Designing a minibinder for a DUF4123 domain-containing protein

The target is a DUF4123 domain-containing protein from Morganellaceae.

Target sequence: MNNQHPIFNYFERYPDAKHYCLICGLQYERYFDEALQNNYGTASPLFKQPSNTEIAWAGPWLIDVTQRHHLLADLIQLEAKSPSLSWLVSDSPIDKLAIHFSERLNVSLPDGKTALFRFYDPRVTHNMPQVLTLEQFNEITMPLIAWYYRFEGQFYALQGGRLNAV

Starting binder sequence: MTRKELAEELLRVQVDGPAAAEILGDEDAPDAVVPYRAIEKIVNRYRASNGKAPLNFRTEGVTFGIPEEKAKKLRVYED

The predicted pose of the binder on its target:
């Protein structure tokens, strides 16, 4: 049980960086039977516009796990149960990182329709290198040192417009 | 409509193209991703059931243009 999860290697490799869980609020509530709460400085929803703040509990969230190990075991359990979260390493504080992602939740099709970009769902995260141009990939990942996630029983990391097994 | 029902409906349309097509009508059905108009309709249905006025949804910030053939890789399926 010890430290088999890759997050413990990332803690060791980047001890001075901040570590985050990027998570779907709805899947959190379904598993734990309680909603994530806005907690200034430690948990922030990504739905911040007037049109979507009413459903923010069900949208994507950032949770600072750097020094909040009491949540870590629970999040790892949820991660193993369903494709619901990923992990980030960044020097950015939570408020800046949350704004960065909250402003990048949109995709558009050639017909002009716009839709929610579910980059916070590992099923989407795993396909980002195939879907995004390198420029788009660099745009969304610019504040990050690392972005890693579990998909179908394996861990992967995004780097340079590619993914690698971790 | 409860908050939990709202959230489940929002997830369903985000992972099920037929559900999104049903909400929008056939001519507006997305192949691979849910338009914000479907999300808007669901949220406004919830607001109406609670006596609230509808909101106008706007997409602000960065928008990533995606070719249609790649957009289906952004769709997820519930399991």
């Amino acid at each position: 049980m010890n430290n088999q999860h890759p997050i413990f290697n990332y803690f060791e490799r980047y001890p001075d960086a901040k570590h985050y869980c990027l998570i779907c609020g709805l899947q959190y509530e379904r598993y734990f039977d309680e909603a994530l709460q806005n907690n200034y400085g430690t948990a922030s929803p990504l739905f911040k516009q007037p049109s979507n703040t009413e459903i923010a509990w069900a949208g994507p969230w950032l949770i600072d796990v750097t020094q909040r190990h009491h949540l870590l075991a629970d999040l790892i359990q949820l991660e193993a149960k369903s494709p619901s979260l990923s992990w980030l390493v960044s020097d950015s504080p939570i408020d800046k990182l949350a704004i960065h992602f909250s402003e990048r939740l949109n995709v558009s099709l050639p017909d002009g329709k716009t839709a929610l970009f579910r980059f916070y769902d590992p099923r989407v995260t795993h396909n980002m290198p195939q879907v995004l141009t390198l420029e788009q990939f660099n745009e969304i990942t610019m504040p990050l040192i690392a972005w890693y996630y579990r998909f179908e029983g394996q861990f992967y990391a995004l780097q340079g417009g590619r993914l690698n097994a971790v | 409509m409860t908050r939990k029902e709202l959230a489940e409906e929002l997830l369903r349309v985000q992972v099920d193209g037929p559900a999104a097509a049903e909400i929008l009508g056939d001519e507006d059905a997305p192949d691979a991703v849910v338009p914000y108009r479907a999300i808007e309709k669901i949220v406004n249905r919830y607001r109406a059931s609670n006596g609230k006025a509808p909101l106008n949804f706007r997409t602000e910030g960065v928008t990533f243009g995606i070719p249609e053939e790649k957009a289906k890789k952004l769709r997820v399926y519930e399991d």

Every structure and binding effect described here is predicted by computation rather than measured.

What does Y36→Q + F64→H do to the starting binder, our first template? Predicted affinity is far lower. In the template, Y36 hydrogen-bonds to target N106 and lies against T114, A115 and L116, while F64 nestles among target R104, F117, Q136 and I140. The new design cannot be placed reliably on the target. Trading both large rings for smaller, more polar groups probably removes important packing, though neither swap can be blamed alone.

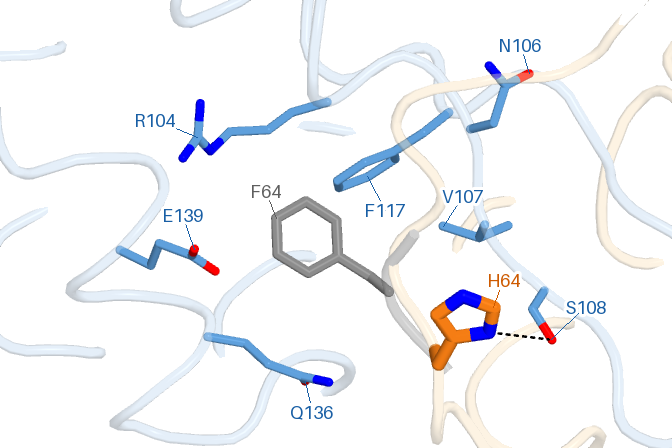
F64→H near target R104, F117 and Q136, with the old side chain in gray, the new one in orange and target residues in blue. Here and below, any dashes link polar atoms that lie close in one sampled model; the description keeps to bonds found in a majority of the models.

How does F64→L fare on its own? It scores below the template. The binder shifts, and the leucine ends up against target F47 and L116, giving up the phenylalanine's site at F117 and its backbone hydrogen bonds to N106 and S108. Leucine is hydrophobic too, so the original site seems to need the size or flat shape of a ring as well.

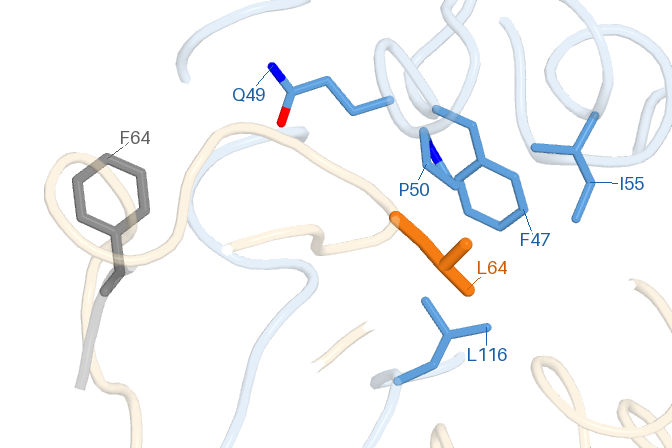
F64→L near target F47, I55 and L116, with the old binder laid onto the new pose.

What happens with I66→V, in the same binder loop? The design underperforms in silico. Valine keeps the contact with target V107 and the backbone bond to S108, but no longer reaches V131. Isoleucine's extra carbon appears to matter, even though binder residues V62, T63 and K70 pick up contacts.

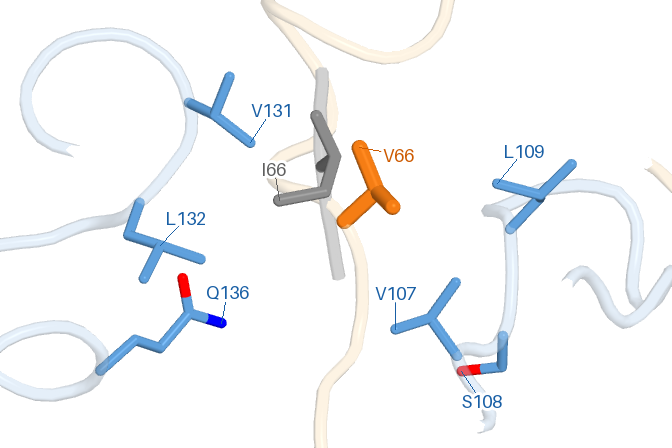
I66→V near target V107, S108 and V131.

And V34→S, on a strand of the binder? Predicted affinity is lower. Both side chains only graze the target around A115 and L116, but nearby binder Y36 loses its backbone hydrogen bond to target T114. Valine favors an extended backbone, so it may help hold this stretch in line with the target's strand.

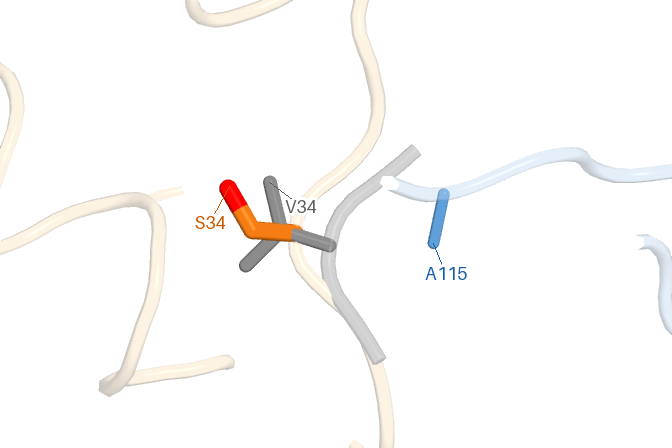
V34→S beside target A115.

What is the effect of L6→Q, in the binder's first helix? The design scores far below the template, and its position on the target becomes uncertain. L6 makes only glancing contact with target W57, too little to explain such a drop. The leucine may support the binder's own fold in a way that polar glutamine cannot.

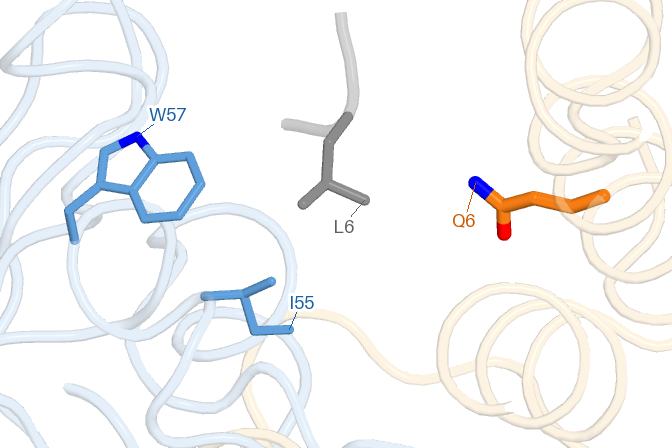
L6→Q near target I55 and W57, with the variant laid onto the earlier design's pose.

Where does E68→Q + L74→M leave the design? It scores about level with the template, which stays in place. The binder rearranges, however. L74 touches target V131, whereas M74 settles among V107, F117, L132 and Q136, and binder F64 moves over to target F47. Position 68 stays at the fringe, brushing target Q49 in place of P110. The patch around F117 can apparently host another hydrophobic side chain, here with no net gain.

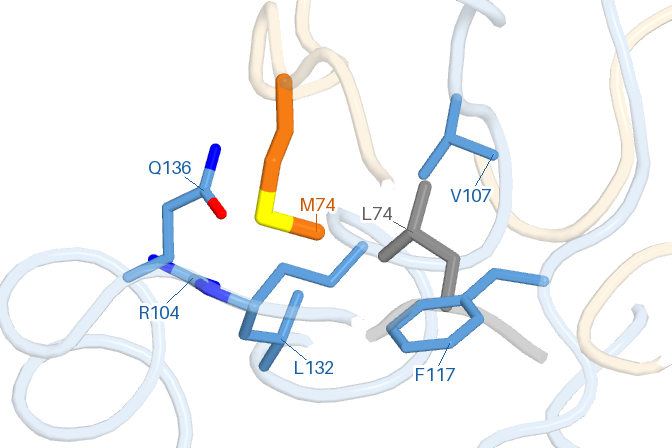
L74→M near target V107, F117, L132 and Q136, with the old binder laid onto the new pose.

How about L74→N + V76→A? This pair underperforms the template in silico. Binder L74 rests on target V131 and binder V76 on target R123, and neither replacement keeps a stable contact. One swap adds polarity and the other removes bulk, so lost hydrophobic packing is a likely cause, with each swap's share unknown.

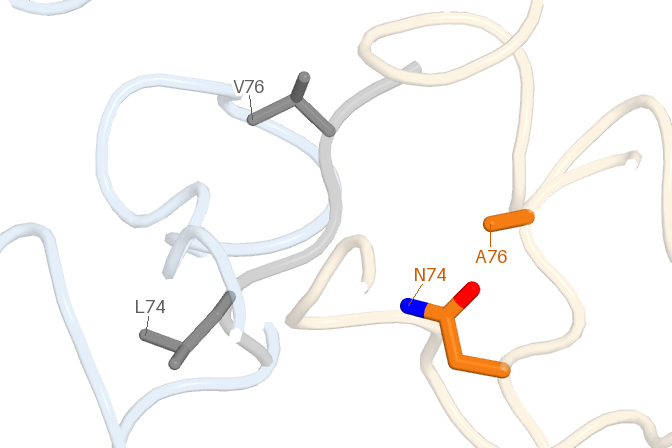
L74→N + V76→A, with the old binder laid onto the new pose and no target residue close enough to be drawn.

What comes of A7→L, in the first helix? Predicted affinity is higher, and this design becomes the template. Alanine touches target W57, while the longer leucine reaches L26 and E29. Binder L10 now meets W57, binder Q14 meets L26, and binder L55 gains a contact with target E54. The added hydrophobic bulk seems to seat the helix more fully against the target.

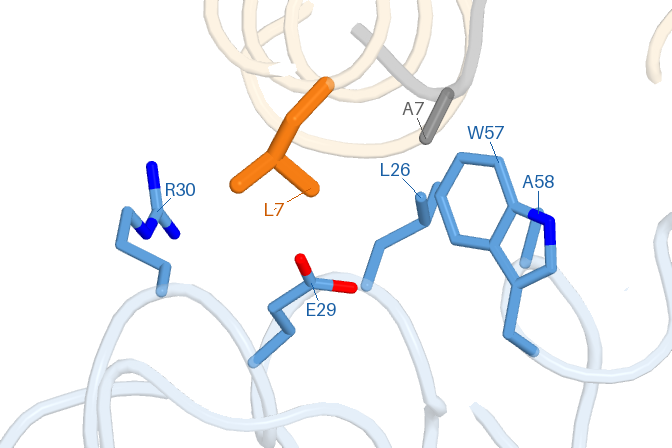
A7→L near target L26, E29 and W57.

With L7 in place, what does Q14→I + F57→L do? It outperforms the template in silico, and both swaps are carried forward. I14 keeps glutamine's contact with target L26 and its backbone hydrogen bond to R118, though it no longer leans on R118. Binder L57 stays on target I55 and adds N52. Elsewhere, binder V15 joins in at L26 and the backbone of binder D31 bonds to R118. A nonpolar neighbor plausibly suits L26 better than an amide does, but the gain belongs to the pair.

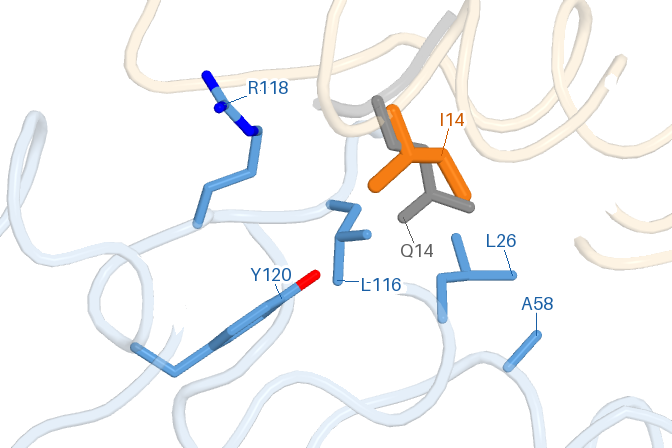
Q14→I near target L26, L116 and R118.

How does V34→Q + Y36→L compare? Predicted affinity is lower. The backbone bonds to target L116 and T114 survive, but Q34 loses valine's contact with R118. L36 still touches target A115, yet gives up tyrosine's hydrogen bond to N106 and its packing against N106, T114 and L116. Backbone pairing alone therefore seems insufficient here, although either swap could be responsible.

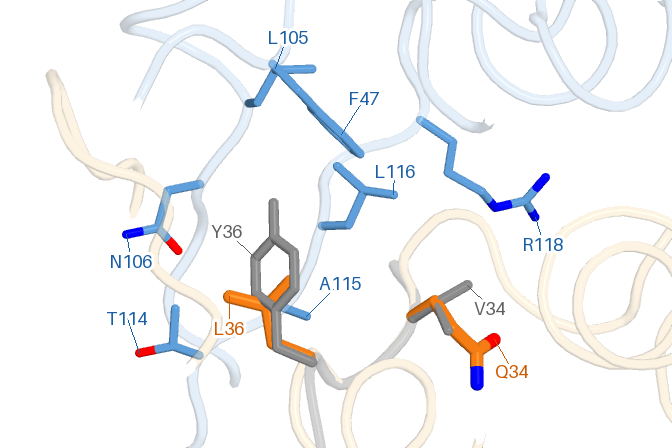
V34→Q + Y36→L near target N106, T114, A115, L116 and R118.

What about A32→I + E78→Q? Predicted affinity is essentially unchanged, and the template is kept. Like alanine, I32 touches target F117, V124 and V131 and forms a backbone bond with R118, so its extra bulk finds no new partner. Binder E78 only skims target K113, and Q78 has no lasting contact, leaving little to gain or lose.

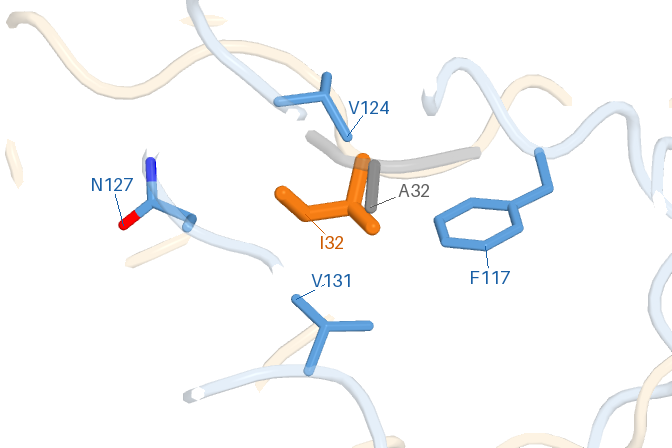
A32→I near target F117, V124 and V131.

What does V33→F + R58→G bring? The design scores above the template and takes its place. Valine touches target V107, A115 and F117, while the phenylalanine spans V107, F117 and V131, a hydrophobic cluster suited to a ring. Binder R58 hardly engages the target, whereas the backbone of G58 hydrogen-bonds to target N52 and T114, perhaps because glycine lets the loop bend closer. Binder E60 also gains a backbone bond to target N106, while binder G65 loses one to Q136. Either swap, or both, may supply the improvement.

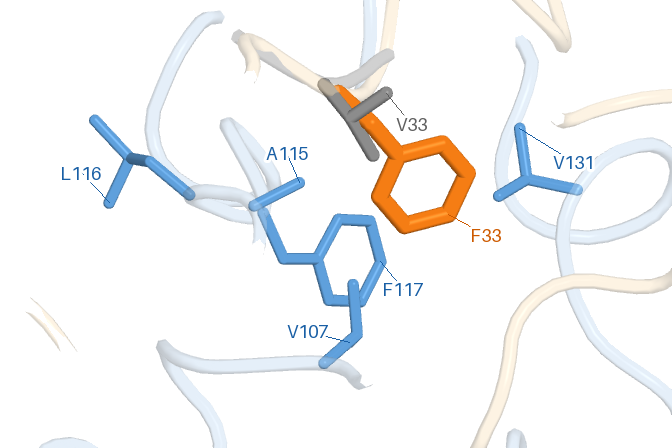
V33→F near target V107, F117 and V131.

What follows from F64→W + G65→R? The design ties with the template, near enough, and neither swap is kept. F64 now sits among target V107, F117, L132 and Q136. Tryptophan leaves V107, holds the others and extends to R104, E139 and I140, while binder T63 loses its contact with R104. R65, like the glycine, only brushes the surface. The site appears to have room for a larger ring without rewarding it.

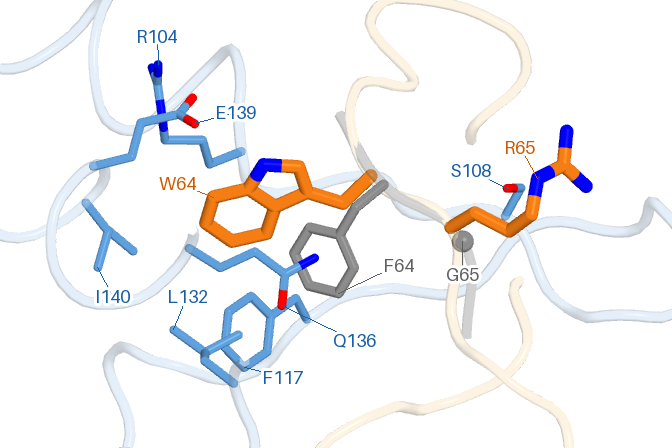
F64→W + G65→R near target R104, F117, Q136, E139 and I140.

How does the design respond to L10→E + A32→P? It underperforms in silico by a wide margin. Binder L10 lies against target L26 and W57, but glutamate makes no steady contact, and binder L11 and I14 also let go of L26. P32 preserves alanine's contacts with target V124 and V131 and its backbone bond to R118. This points to the charge at a hydrophobic patch as the likelier problem, though strain from proline cannot be excluded.

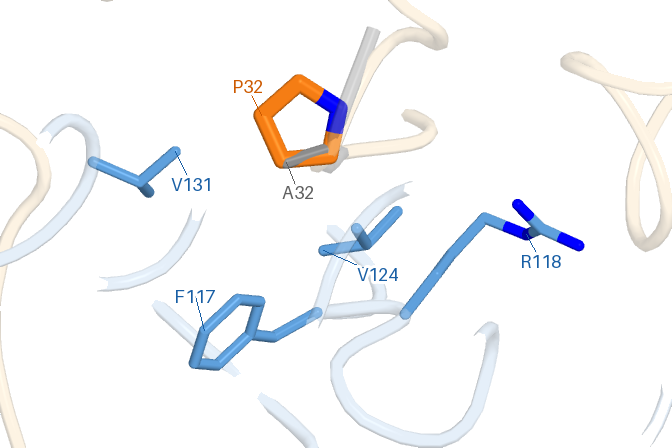
A32→P near target R118, V124 and V131.

And F64→W + G65→L? Predicted affinity stays about the same, so the template stands. This time tryptophan keeps target V107 along with F117, L132 and Q136, reaches R104 and I140, and hydrogen-bonds to E139. L65 rests against target S108, which glycine only grazes, and its backbone bonds to Q136. Binder T63 again loses R104. As with the other tryptophan design, a broader footprint brings no predicted benefit.

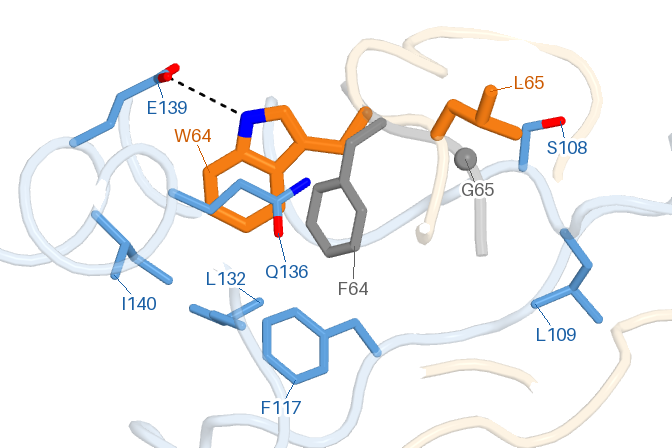
F64→W + G65→L near target S108, F117, Q136 and E139.

The best design overall is this template, carrying A7→L + Q14→I + V33→F + F57→L + R58→G. It scores far above the starting binder, and its interface is predicted with confidence.

Final binder sequence: MTRKELLEELLRVIVDGPAAAEILGDEDAPDAFVPYRAIEKIVNRYRASNGKAPLNLGTEGVTFGIPEEKAKKLRVYED

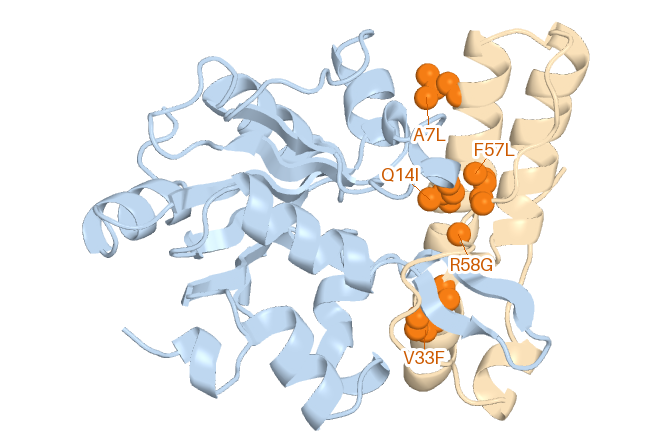
The whole final complex, with the target in pale blue, the binder in pale orange and the side chains that differ from the start as orange spheres.

What does this target want from a binder? The predictions favor a hydrophobic helix face over target L26 and W57, with leucines at binder positions 6, 7, 10 and 11 and isoleucine at 14. Charged residues border it, with binder R3, D16 and E22 forming modelled salt bridges to target E29, R30 and R123, respectively, although no swap tests them.

They also favor backbone pairing along target N106 to S108 and T114 to R118, supported by well-fitted side chains. On the binder, that means valine at 34, tyrosine at 36 for both packing and a hydrogen bond, and F33, F64 and I66 covering the hydrophobic surface around target V107 and F117. Leucine at 57 and glycine at 58 suit the loop near target N52 and I55. Like I14 and F33, these two are supported only as part of paired swaps.

The predictions argue against polar or charged residues on the hydrophobic helix face, smaller side chains at binder positions 36, 64 and 66, and polar replacements for V34, even though that valine can look peripheral. Extra bulk is favored at position 7, where it reaches new surface, but the designs with larger residues at 32, 64 and 65 show no predicted gain.